Student: The target is a YagK/YfjJ domain-containing protein from Desulfovibrionaceae.

Target sequence: MTYYNNDYISEIKDTIERVVIHSSTSRSKNLIIRLDFTYPEGINYPDDNNAFTKFLNSFIKNCTRKGLTPYYVWVREQSMNSIAGKHHFHLVLFLDGNIIQNPHKIYQKATELWGMTVGHSAAGLVHLCSHHLETQYINTAIQIRRNSPDFEQTLNEANKWIQYLSKSYSKEGYPHKVKRYGASQVPAIQQNAALTGPTITTGMCF

Starting nanobody: QVQLVESGGGLVQAEGSLRLSCLVSGDTFSSSIMGWYRQAPGKQREFVARIFTSGITDYADSVRGRFTISKDNSKKTLYLQMGSLQPEDTAVYYCRLAYSKGYWGQGTQVTVSS

Here is the predicted structure of the unmutated complex.
Amino acid sequence: MTYYNNDYISEIKDTIERVVIHSSTSRSKNLIIRLDFTYPEGINYPDDNNAFTKFLNSFIKNCTRKGLTPYYVWVREQSMNSIAGKHHFHLVLFLDGNIIQNPHKIYQKATELWGMTVGHSAAGLVHLCSHHLETQYINTAIQIRRNSPDFEQTLNEANKWIQYLSKSYSKEGYPHKVKRYGASQVPAIQQNAALTGPTITTGMCF
Amino acid sequence: QVQLVESGGGLVQAEGSLRLSCLVSGDTFSSSIMGWYRQAPGKQREFVARIFTSGITDYADSVRGRFTISKDNSKKTLYLQMGSLQPEDTAVYYCRLAYSKGYWGQGTQVTVSS
């Protein structure tokens, strides 16, 4: 049977968009990095998210202690017909670009923590992903400046790049207790767009 | 081609209100992030407000609570309702449409007298 549940795809897309908008508008500079995670060959790992979740908890705590105010979205990609049944994780990380500008330092820390989590050298198991956004000078991180005239174009391009994560879903079954994605909690935005006027504004908390 | 036409600027006393409009020609209005920027004499152009295609809004700290951005998809018009205006709000206000490389309007002058 080839049915997709459009509610799941729509939920992930909405979640990604909310995190992207919130992180990009909460501070003057943002650094966006995508990291992909795999398991070592020749070792069987459980078909759950426990290793990644342990890694992520440690990694986010490390970023938080450094004052980076991290936001994230991750997606589990289940390989079809894989002999080992191995899965992959795609992580998009949003960091305070006023504090950090070097994606390599974040990549190095992620590789260190992933290796500690899986009990194996993580050389070659963590990948710092490239993009092709025309508004950027480097291809391993996206810099978004909230007050720059290029903000809207850059955010639009970044959102399209990040939304490819929603295409990592497959029709393969997942264990009932295994999440397919996760994200930072961000404020819910209620829309009441029947007419023009000031019915909904972002950031109107005192 | 896309054209942006601002209107609604003028002279107003402090604590007054104005509503700016930006009429957008073409079919890209509903699918684009839109915003307002302003440029005071001798200063760089600065962000004022934006509205995402989802309807989520974002404001510069200096105008939050005083200005409201909105849009009307049927009229292809972006609005900026400006309240509690102060002399430091004096500037040329530009409409921004983030389609392709992005488009700017010609600007509309807002002058706030004390």

Tutor: The structures are modeled, so every binding effect is a prediction, not a measurement.

Student: Numbering sequentially along each chain, what does the binder mutation Y59L do?

Tutor: Y59, in CDR2, hydrogen-bonds through its backbone to target R146. Predicted binding is about the same, so the parent sequence stays. The pose shifts, but leucine keeps that bond, probably because it needs no particular side chain.

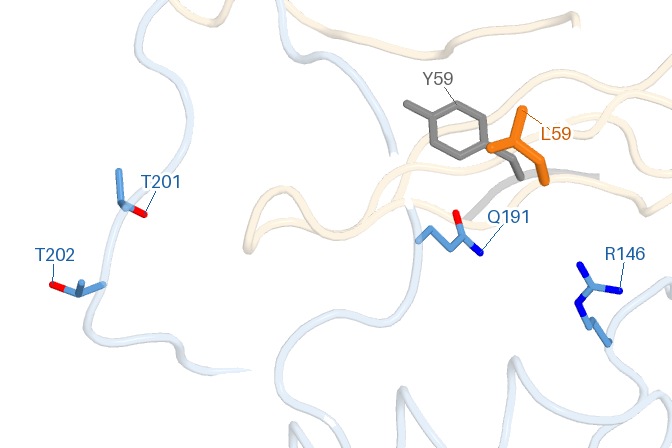
Y59L near target R146 and Q191, with the old side chain gray, the new one orange and target residues blue. Throughout, dashed lines are the polar contacts of just the one model drawn; the text goes by what most predictions agree on, which may be fewer bonds.

Student: What about G55S, also in CDR2?

Tutor: G55 only grazes target Q191. Expected affinity hardly changes, and the mutation is dropped. Serine finds no lasting contact, suggesting it adds little here.

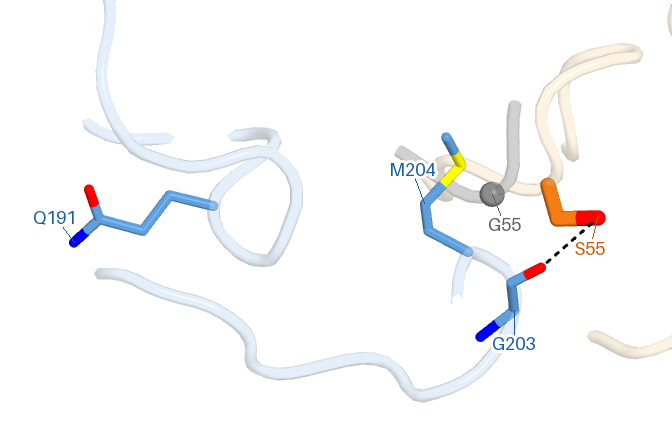
G55S with target Q191, G203 and M204.

Student: And F52H+S100I?

Tutor: F52 in CDR2 rests against target I21, T25, F151 and L155, while S100 in CDR3 brushes target Q153. The pair is predicted to destabilize the complex greatly. No reliable pose emerges. Polar histidine plausibly suits that mostly hydrophobic patch poorly, though S100I could contribute.

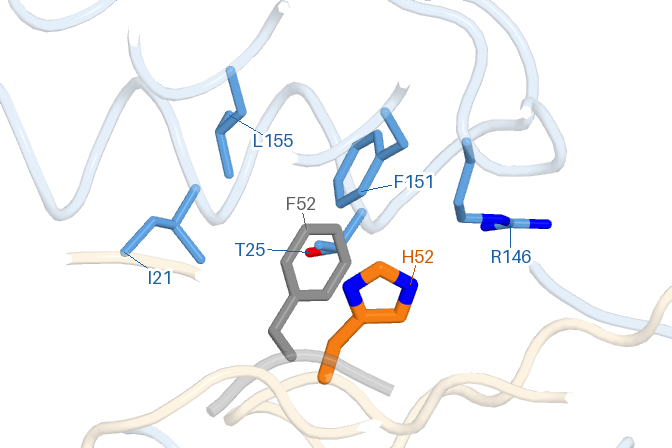
F52H with target I21, T25, F151 and L155.

Student: How does R50S+I56T fare?

Tutor: Both are in CDR2. R50 forms a salt bridge with target E152, hydrogen-bonds to the backbone of target R146 and lies against target F151. I56 contacts target I21 and I189. By the model, this variant is far less likely to bind. It cannot be placed with confidence. Serine is probably too short to replace arginine, but this variant cannot separate the two mutations.

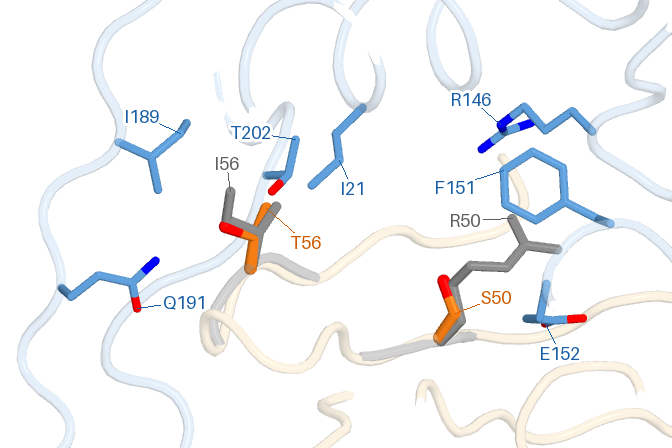
R50S+I56T laid onto the parent sequence's pose, with target I21, R146, F151, E152 and I189.

Student: What happens with S54N+D58G?

Tutor: In CDR2, S54 lightly touches target E17, I21 and Q191, while D58 meets target T25 and forms a salt bridge with target R146. Predicted binding is much weaker. The pose is uncertain. Losing the acid that pairs with R146 is a plausible cause, although S54N may matter too.

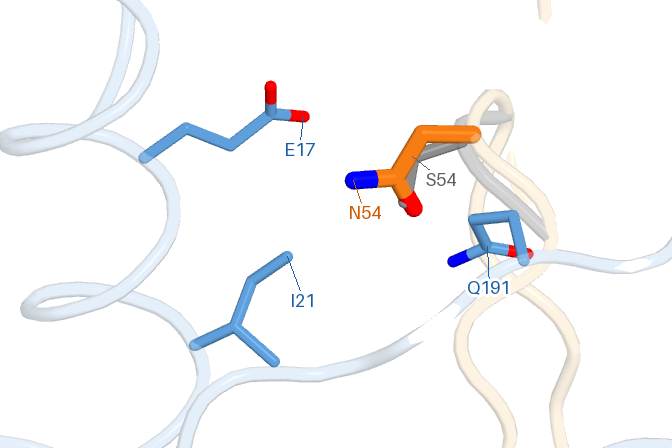
S54N laid onto the parent sequence's pose, with target E17, I21 and Q191.

Student: And G55W+D58E?

Tutor: These replace the glycine near target Q191 and the aspartate paired with target R146. They are expected to reduce affinity sharply. There is no dependable pose to inspect. Glutamate keeps the charge, so its extra length, tryptophan's bulk, or both may interfere.

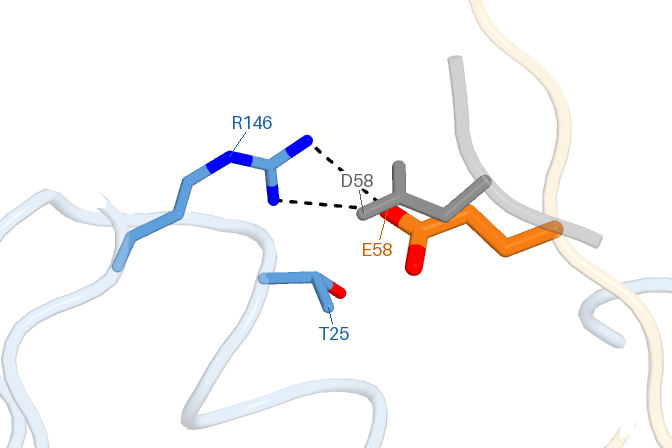
D58E with target T25 and R146.

Student: What does R96D do in CDR3?

Tutor: R96 hydrogen-bonds to the backbone of target P149. Predicted binding is essentially unchanged, so the parent sequence remains. In a shifted pose, the aspartate sits near the like charge of target E152, while binder A98 gains contact with target N156. These effects may offset each other.

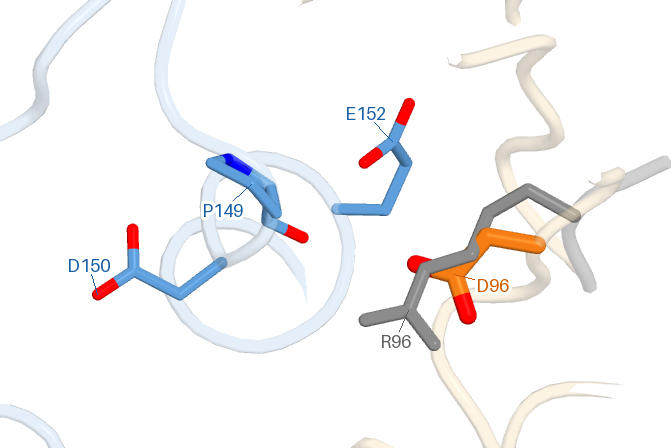
R96D with target P149, D150 and E152.

Student: What about I56T alone?

Tutor: I56 lies against target I21 and I189. The mutation is predicted to stabilize the complex and joins the parent sequence. The pose shifts, and the smaller, more polar threonine only skims those residues, so the contacts don't explain the gain. The result does point to R50S as the likely problem in the earlier pair.

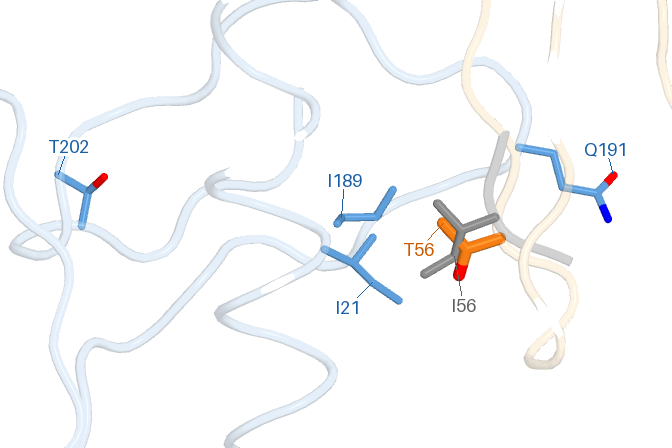
I56T with target I21, I189, Q191 and T202.

Student: And R50K+G55R?

Tutor: R50 still engages target R146, F151 and E152, and G55 grazes target Q191. This variant is much less likely to bind, by the model. Its placement is unreliable. Lysine keeps the charge but lacks arginine's flat, branched hydrogen-bonding group, and arginine at 55 might crowd the loop. Either could be responsible.

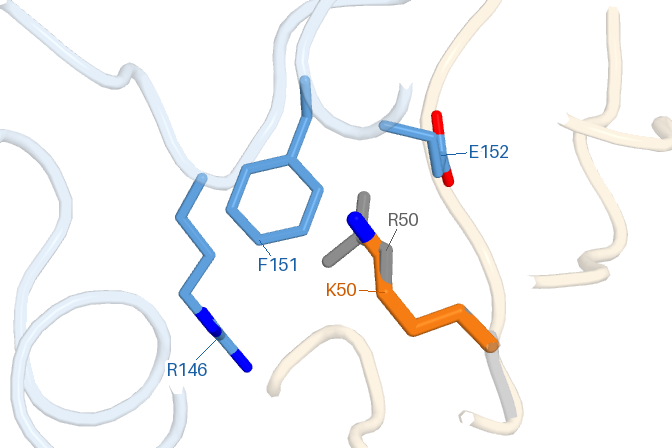
R50K laid onto the parent sequence's pose, with target R146, F151 and E152.

Student: How about I33L+D58N?

Tutor: I33 in CDR1 leans on target E152, and D58 contacts target T25 and R146. Expected affinity falls steeply. No trustworthy pose results. Asparagine cannot form the salt bridge, and leucine branches differently from isoleucine. All three D58 replacements fare badly, hinting that aspartate matters, but each comes with another mutation.

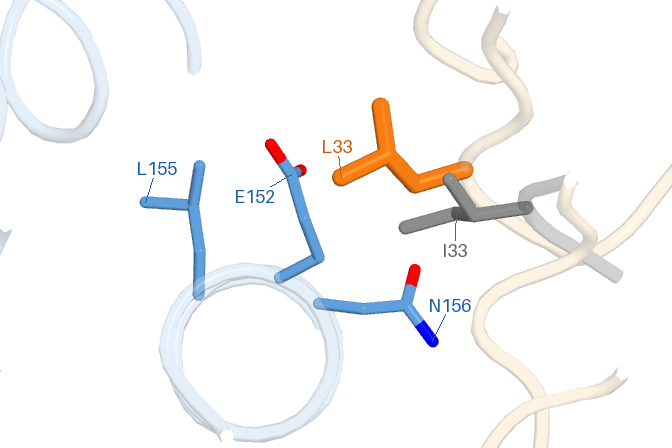
I33L with target E152, L155 and N156.

Student: What does T53P do?

Tutor: T53 in CDR2 makes only faint contact with target E17. The mutation is predicted to destabilize the complex severely. Proline has no steady partner, although binder I33 gains contact with target N156. The contacts don't explain the loss, but proline's rigid backbone may distort the loop beside binder F52.

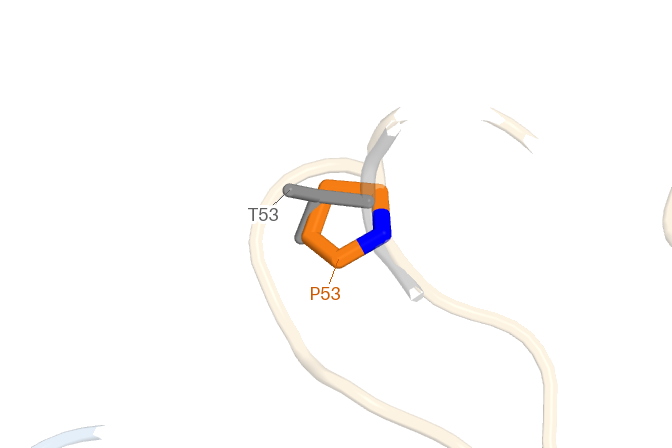
T53P, with the old binder laid onto the new pose.

Student: And M34L, in CDR1?

Tutor: M34 has no consistent contact with the target. Predicted binding is stronger, so M34L is carried forward. Leucine makes no steady contact either, but the pose shifts and the backbone of binder Y99 gains a hydrogen bond to target N156. This position usually faces the nanobody's core, so repacking may reposition the loops.

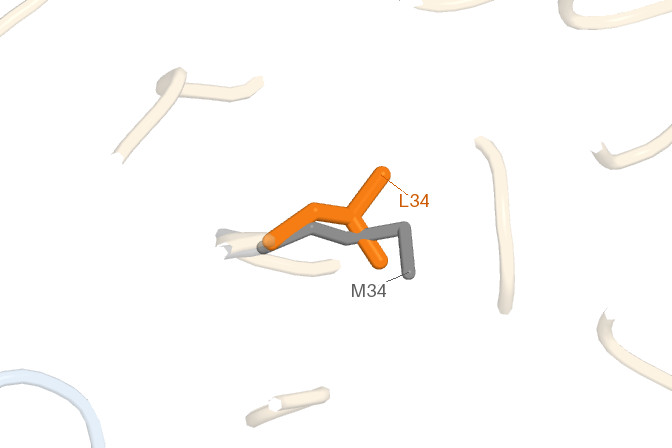
M34L, with the old binder laid onto the new pose.

Student: What about R50K by itself?

Tutor: R50 links the target's E152 side chain and R146 backbone while resting on its F151. The mutation is expected to reduce affinity greatly. The model finds no convincing pose. With the mutation isolated, positive charge alone looks insufficient, and arginine's shape and hydrogen bonding probably matter.

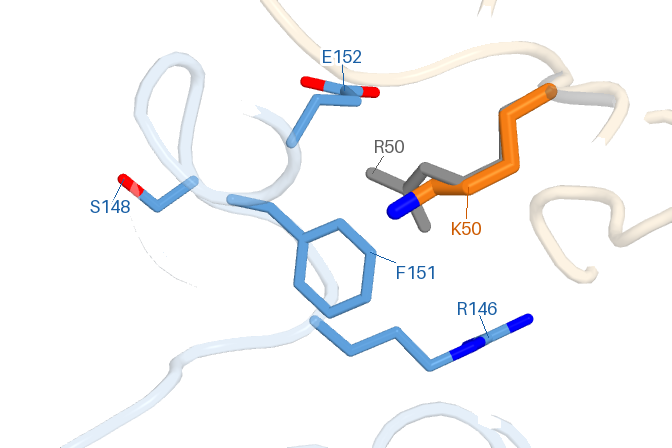
R50K alone, laid onto the parent sequence's pose, with target R146, S148, F151 and E152.

Student: How does T53R+Y59V fare?

Tutor: T53 brushes target E17, and the Y59 backbone bonds to target R146. The pair is expected to enhance affinity, and both enter the parent sequence. In the shifted pose, R53 forms a salt bridge with E17, while V59 preserves the backbone bond. The new charge pair is a plausible reason, though neither mutation is tested alone.

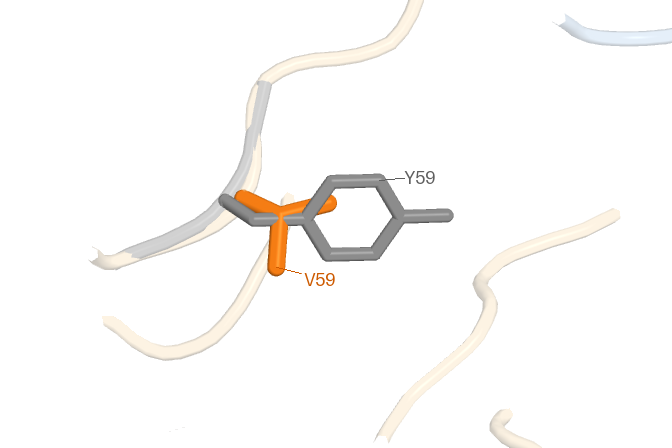
Y59V, with the old binder laid onto the new pose.

Student: And A98G, in CDR3?

Tutor: A98 sits against target E152, and its backbone hydrogen-bonds to target N156. Predicted binding is far weaker. The pose moves, glycine merely skims target E152, Q153 and N156, and binder I33 loses its contact with N156. Alanine's methyl group probably both fills space and restrains the loop.

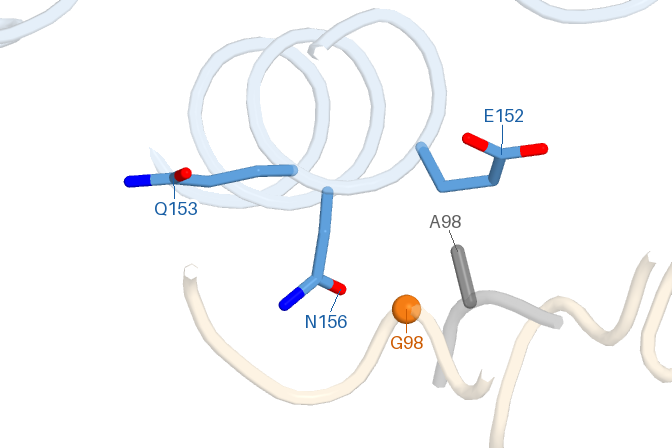
A98G with target E152, Q153 and N156.

Student: What does I51V do?

Tutor: I51 in CDR2 has no stable target contact. The variant is about as likely to bind, by the model, and is not kept. Valine touches target A194 in a shifted pose, apparently to little benefit.

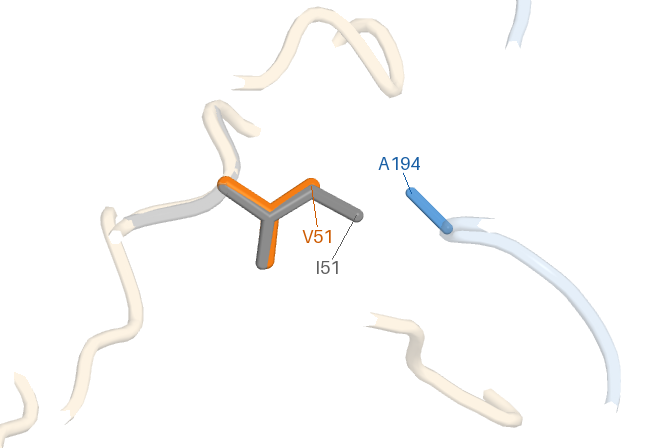
I51V near target A194, with the old binder laid onto the new pose.

Student: Which design is best overall?

Tutor: The one carrying M34L+T53R+I56T+Y59V. Its predicted binding is far stronger than the starting nanobody's, and its interface is modeled with confidence.

Final sequence: QVQLVESGGGLVQAEGSLRLSCLVSGDTFSSSILGWYRQAPGKQREFVARIFRSGTTDVADSVRGRFTISKDNSKKTLYLQMGSLQPEDTAVYYCRLAYSKGYWGQGTQVTVSS

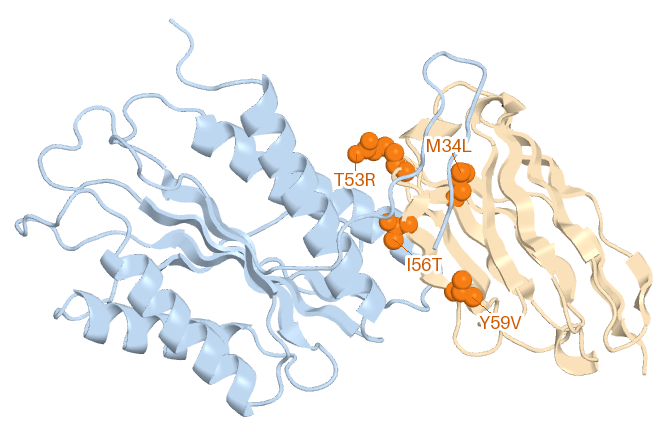
The whole final complex, with the target pale blue, the binder pale orange and side chains that differ from the start as orange spheres.

Student: So what does this target want from a binder?

Tutor: The predictions favor arginine at binder position 50, spanning target E152 and the R146 backbone, and alanine at 98, beside target E152 and N156. On evidence from paired mutations only, they also favor phenylalanine at 52 on the hydrophobic patch, aspartate at 58 facing target R146, and arginine at 53 reaching target E17. Binder framework residues Y37, F47 and W104 contact the target's N147 to P149 loop but are untested.

Away from those main contacts, the model prefers leucine at 34 and threonine at 56, while position 59 bonds through its backbone and tolerates other side chains. The predictions argue against lysine at 50, proline at 53 and glycine at 98, and suggest caution in replacing F52 or D58.